# Editing a minibinder against a Lactococcus mobilisation domain protein

The target was a bacterial mobilisation domain-containing protein from Lactococcus.

Target sequence: MNDAERFRDKHVHFMTTAEEKSQLKKNMRQAGYETLGSYLLKMGLEGIIINVDFSELRGALGDIGSLRNEFNRIGNNINQVTKHVNESKEIDAMDVYLLQEEVDRLKKQIEQFEKNVVARFNEKLRQLGVN

Starting binder: MEVTQEKVKKVAEVLMNASPSTRKAGEEFEKIAKKYPNMSPSQKLEVKVHLALLLANAVDSDDIDLAEKVQKILYS

A model of the two together, with the target as the first chain:
Amino acid sequence: MNDAERFRDKHVHFMTTAEEKSQLKKNMRQAGYETLGSYLLKMGLEGIIINVDFSELRGALGDIGSLRNEFNRIGNNINQVTKHVNESKEIDAMDVYLLQEEVDRLKKQIEQFEKNVVARFNEKLRQLGVN
Amino acid sequence: MEVTQEKVKKVAEVLMNASPSTRKAGEEFEKIAKKYPNMSPSQKLEVKVHLALLLANAVDSDDIDLAEKVQKILYS
């Protein structure tokens, strides 16, 4: 854990007006970041990126029903793609190829999950005598 | 299915109005809807998976009214 924190050992320094700093902090909070340094680094390296925390949504969906094994597999694959994107600071042709392949695989898994859900819904309607 | 900000907003409204047990999920989808246009491709895929999970959970819980409303929004 501490090795990751020591990885970034260079300073970047620049001056702003008070109004510019206030607006940067407002934009940072709207994007879901807690520190200006992390927000600016992410924006500068990767463009417009927002922080989205799906853990609260996942918990709330559990109140409606249980998580499924297919969802866990897809979630693991999304995590792998997200990790690859976040770690790809210096992209070469192989990294682009691998990322595209991972995204295509993920899309296929999501399509199969959707088909399975629709099939279960249609079967439930058939069992209930609904058109 | 194609996911859009408008579809996520509509799903959130359905969930907030359906029952106390779905209200928190509706609130979380509303937050997601506000962020959706600016999400990365992987984040948008994750929204899609959670919408499919919502539908699956409604079906498996025999909440046919919720399942129909959600399915009609998502596959419209």

All structures and binding outcomes here were predicted by computer rather than measured.

## Variant 1: E68->M

The binder received E68->M, and predicted binding improved. In helix 4, E68 had touched only target F121, whereas methionine also reached target L125 and V130. A nonpolar side chain presumably suited this hydrophobic patch better than a carboxylate. This variant became the incumbent, the base for further edits.

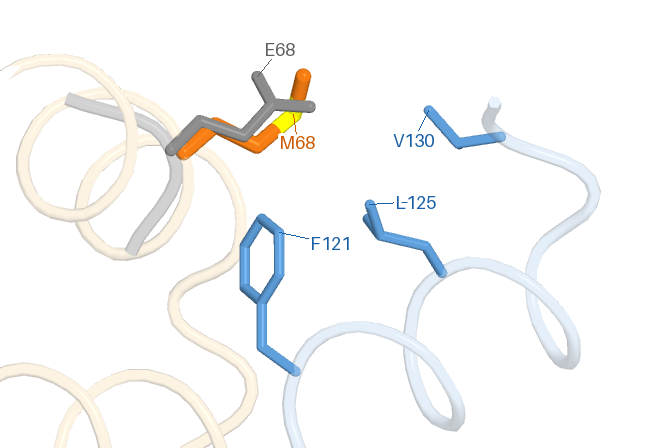
E68->M beside target F121, L125 and V130, with the old side chain gray, the new one orange and target residues blue. In every panel, a dashed line is a polar contact in that particular model; the description keeps to bonds found in a majority of the models.

## Variant 2: N57->S and M68->K

The variant with N57->S and M68->K was predicted to bind far less strongly than the incumbent. N57, in helix 3, had hydrogen-bonded to the backbone of target L61, and M68 had covered the hydrophobic patch. No reliable complex emerged. Charge on that patch was a plausible cause, but the edits were not separated.

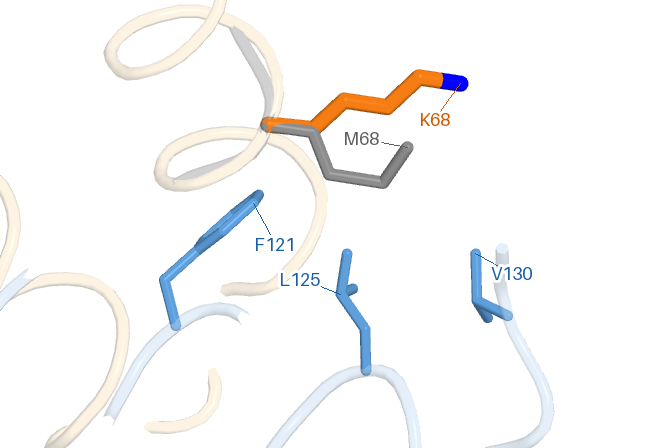
M68->K overlaid on the incumbent's pose, near target F121, L125 and V130.

## Variant 3: V59->R

With V59->R, modelled engagement faded sharply. V59, late in helix 3, had rested against target R120, F121 and K124. The variant could not be placed confidently, perhaps because a long cation fitted badly between two positive residues.

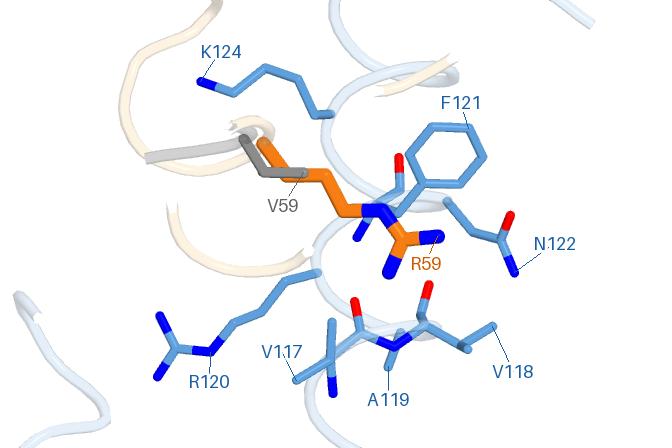
V59->R overlaid on the incumbent's pose, near target R120, F121 and K124.

## Variant 4: D60->N

When D60->N was made, expected binding was much poorer. D60, in helix 3, had formed a salt bridge with target R120, and the variant had no dependable pose. Asparagine is similar in size, so the lost charge probably mattered.

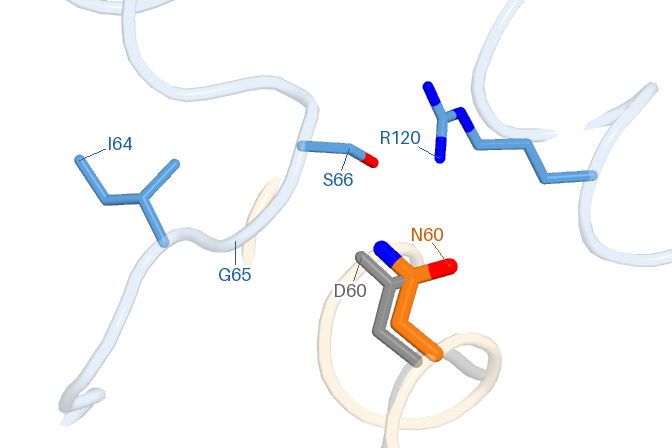
D60->N overlaid on the incumbent's pose, near target I64, G65, S66 and R120.

## Variant 5: E46->D and A67->I

Combining E46->D and A67->I brought a steep decline in predicted binding. E46, in helix 3, had lain against target F54 and I78, and A67, in helix 4, against target F121. Without a trustworthy complex, neither shortening the first nor enlarging the second could be singled out.

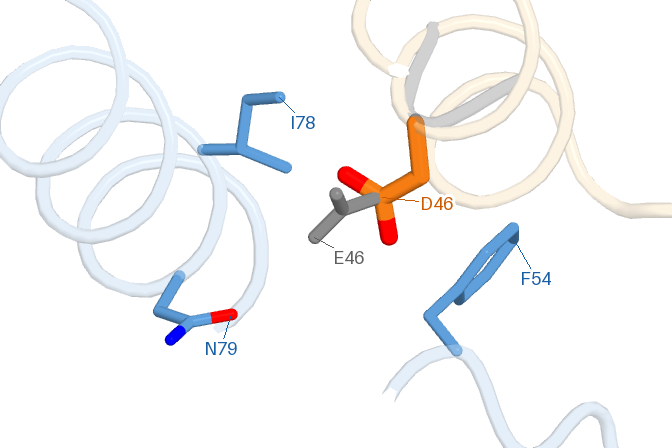
E46->D overlaid on the incumbent's pose, near target F54, I78 and N79.

## Variant 6: S42->M

The S42->M variant was predicted to bind more strongly and became the incumbent. Early in helix 3, a hydrogen bond to target T82 gave way to packing against target I78 and V81, while binder N38 gained contact with target I48. A flexible nonpolar chain seemed to suit these aliphatic neighbours.

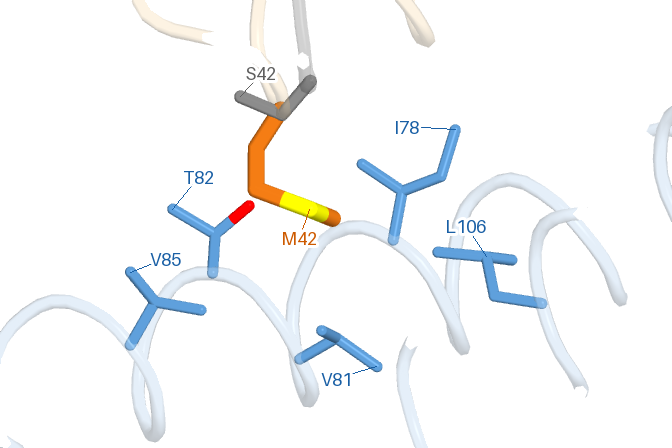
S42->M beside target I78, V81 and T82.

## Variant 7: N57->R

Modelled engagement faded with N57->R. The hydrogen bond to the backbone of target L61 was replaced by a salt bridge with target E56 and contact with target L57. However, the binder shifted, and its K24 and E28 lost their packing, which may have outweighed the new ion pair.

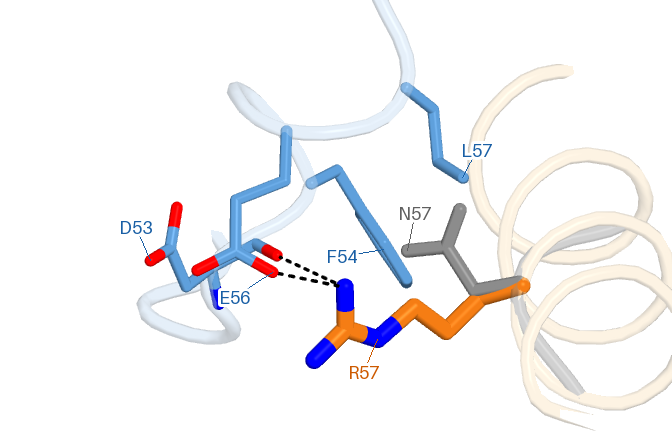
N57->R near target E56 and L57, with the old binder overlaid on the new pose.

## Variant 8: K24->M and L53->I

With K24->M and L53->I, binding was expected to be far poorer. The pose moved: binder position 24, in helix 2, left target A60 for N51, and position 53, in helix 3, left target L61 and F71 for I64 and F113. Either edit could have driven the rearrangement.

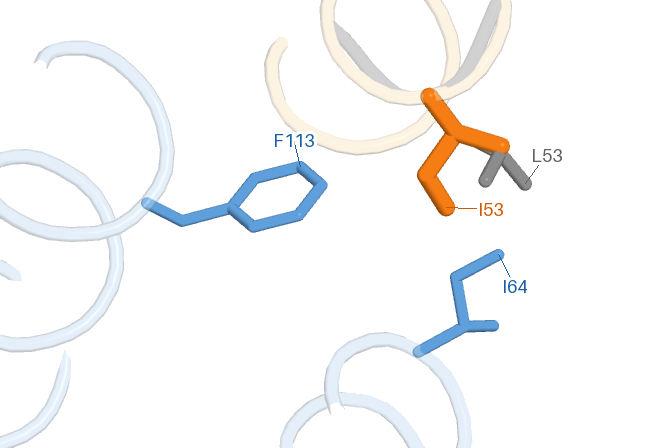
L53->I near target I64 and F113, with the old binder overlaid on the new pose.

## Variant 9: A52->I

The edit A52->I left predicted binding about the same, and the incumbent stayed. Midway along helix 3, alanine had touched target F113, and isoleucine added target E114 and V117. Binder M1, Q43 and K48 lost contacts, possibly cancelling the gain.

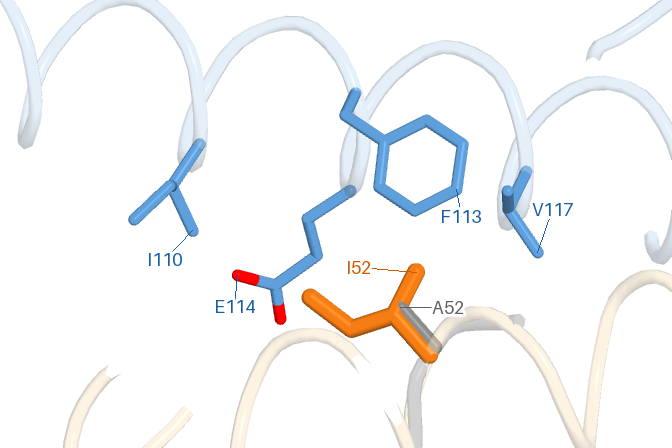
A52->I beside target F113, E114 and V117.

## Variant 10: K24->L and A52->W

The variant with K24->L and A52->W was predicted to bind much more weakly. K24 had met target A60, and A52 target F113, but no convincing arrangement replaced these contacts. Tryptophan may have been too large, although its effect was not isolated.

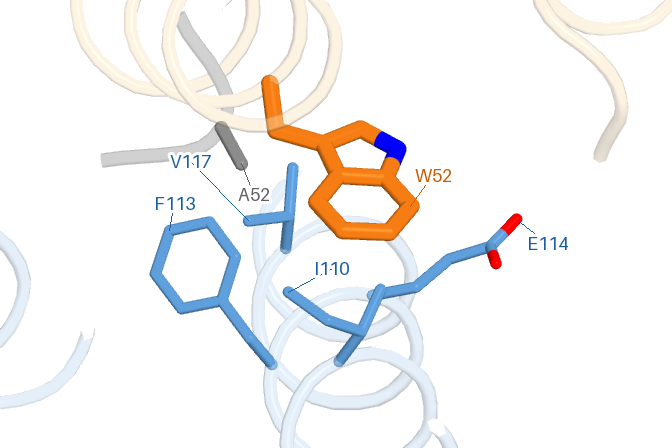
A52->W beside target I110, F113, E114 and V117.

## Variant 11: H50->W and D60->T

Computed engagement fell steeply with H50->W and D60->T. H50, in helix 3, had nestled among target F54, L57, R58, L61 and F71, while D60 only grazed target residues 64 to 66 in this incumbent. The new pose was uncertain, leaving both crowding and lost charge as possible causes.

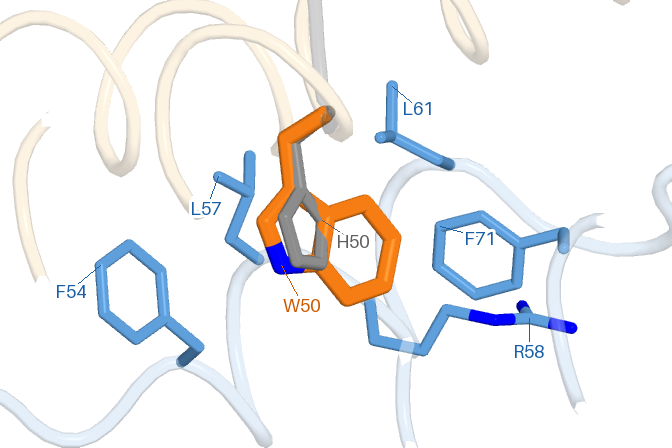
H50->W overlaid on the incumbent's pose, among target F54, L57, R58, L61 and F71.

## Variant 12: V59->R and I64->L

When V59->R was paired with I64->L, expected binding was far poorer. Binder I64, in helix 4, had leaned on target K124 and L128, near the site of binder V59. No reliable pose was found, and arginine alone had already sufficed for such a loss.

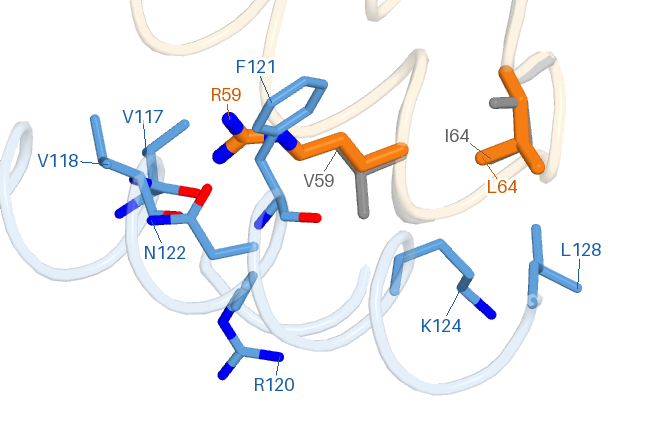
V59->R and I64->L overlaid on the incumbent's pose, near target R120, F121, K124 and L128.

## Variant 13: Q43->V and E46->Y

Together, Q43->V and E46->Y caused a large predicted decline. In helix 3, Q43 had hydrogen-bonded to the backbone of target I50, and E46 had met target F54 and I78. The variant could not be positioned with confidence. Valine lacks a polar side chain and tyrosine trades charge for bulk, so either could have hurt.

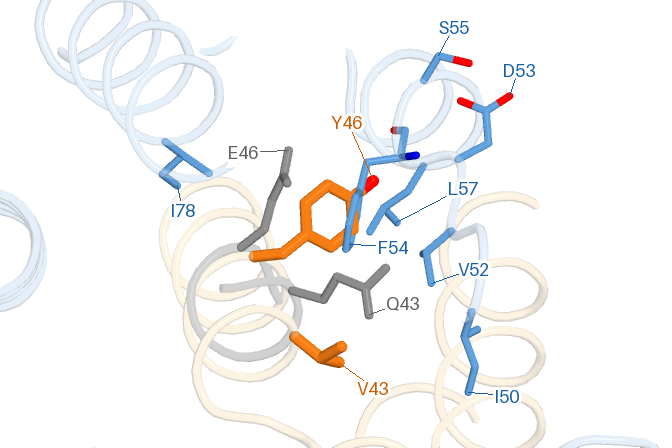
Q43->V and E46->Y overlaid on the incumbent's pose, near target I50, V52, F54 and I78.

## Variant 14: K24->R and M42->H

The variant with K24->R and M42->H was predicted to bind less strongly. Arginine kept contact with target A60 and added salt bridges to target E56 and D63, but histidine merely brushed target V81 and T82. Losing methionine's packing may have cost more than the bridges supplied.

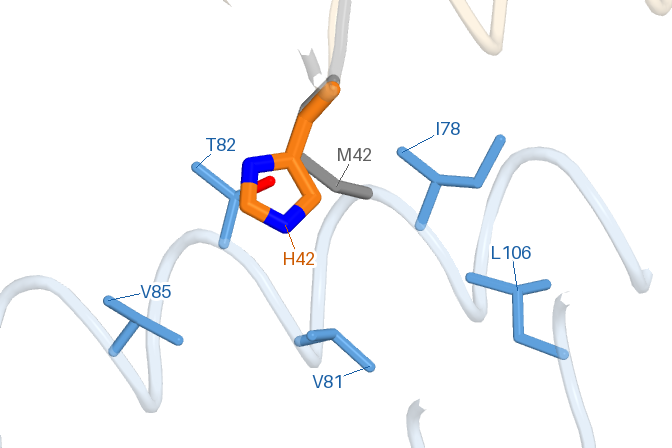
M42->H beside target I78, V81 and T82.

## Variant 15: L53->Q and L54->V

With L53->Q and L54->V, modelled engagement intensified, and both helix 3 edits entered the incumbent. L53 had packed against target L61 and F71. Glutamine kept the former contact and hydrogen-bonded to the backbone of target L61 and G62, while binder position 54 still touched target L61. The new bonds plausibly helped, though neither edit was tested alone.

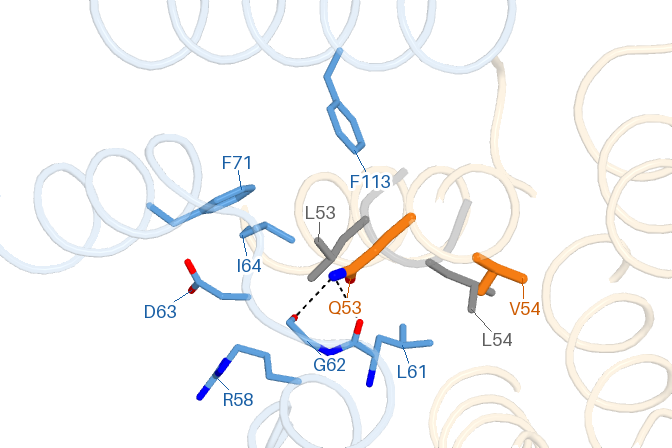
L53->Q and L54->V beside target L61, G62 and F71.

## Variant 16: H50->L

When H50->L was made, expected binding was comparable, and the incumbent kept histidine. Leucine retained contact with target F54, L57 and L61 but not R58. Binder Q53 also lost its hydrogen bonds to the target backbone, suggesting that they were not indispensable.

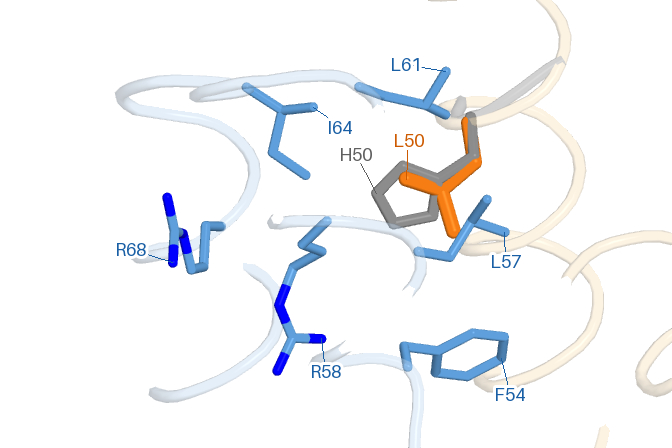
H50->L among target F54, L57, R58 and L61.

## Variant 17: A52->I and N57->Y

The binder received A52->I and N57->Y, and predicted binding improved, giving a new incumbent. Isoleucine again reached beyond target F113 to E114 and V117. Tyrosine packed against target L61, where asparagine had bonded to the backbone. Since A52->I had been neutral in an earlier background, the gain probably involved tyrosine or the combination.

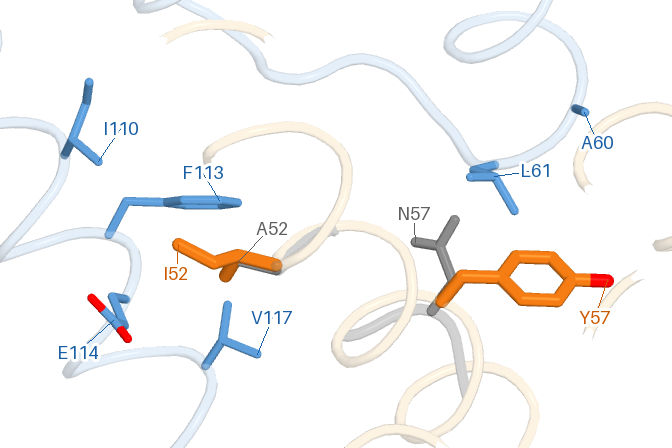
A52->I and N57->Y beside target L61, F113, E114 and V117.

## Variant 18: Y57->G

The Y57->G variant was predicted to bind less strongly. Tyrosine had covered target L61, whereas glycine made no lasting contact. This supported a role for the ring, although glycine may also have loosened helix 3.

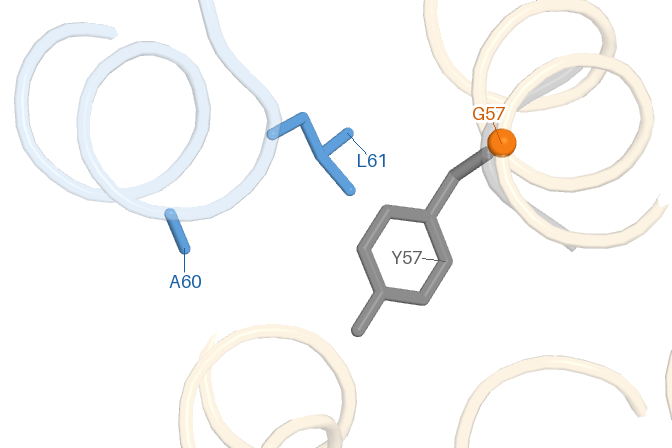
Y57->G beside target A60 and L61.

## Variant 19: M42->W

Computed engagement faded with M42->W. In this incumbent, methionine lay among target F71, I74, V103 and L106. Tryptophan gained target I78 but lost F71 and L106, so its rigid ring apparently fitted less well than a flexible chain.

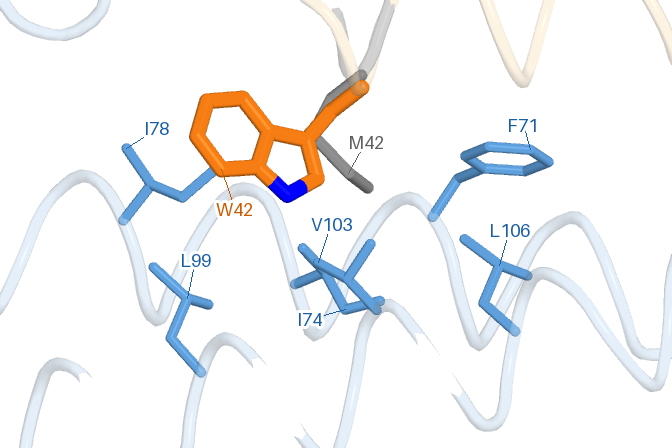
M42->W among target F71, I74, I78, V103 and L106.

## The final design

Variant 17 was best overall, with far better predicted binding than the start and a confidently modelled interface. It carried S42->M, A52->I, L53->Q, L54->V, N57->Y and E68->M.

Final binder: MEVTQEKVKKVAEVLMNASPSTRKAGEEFEKIAKKYPNMSPMQKLEVKVHLIQVLAYAVDSDDIDLAMKVQKILYS

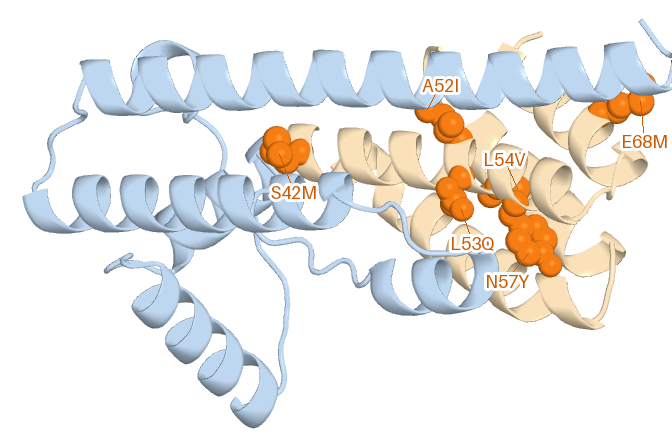
The final complex, with the target pale blue, the binder pale orange and side chains changed from the start as orange spheres.

## What this target wanted from a binder

The predictions favored a largely hydrophobic interface centred on binder helix 3 and flanked by helices 2 and 4. Methionine suited binder positions 42 and 68, facing the target patches around I74 and F121. Near target L61, they favored binder Y57 and the Q53 and V54 pair. Beside target R120, they favored keeping the binder's compact V59 and acidic D60. Binder position 50 accepted histidine or leucine, and position 52 alanine or isoleucine.

In the binder, the predictions argued against arginine at 57 or 59, glycine at 57, asparagine at 60 and tryptophan at 42. Tryptophan at 50 or 52, lysine at 68 and replacements for Q43 or E46 also looked risky, though each was tried only alongside another edit.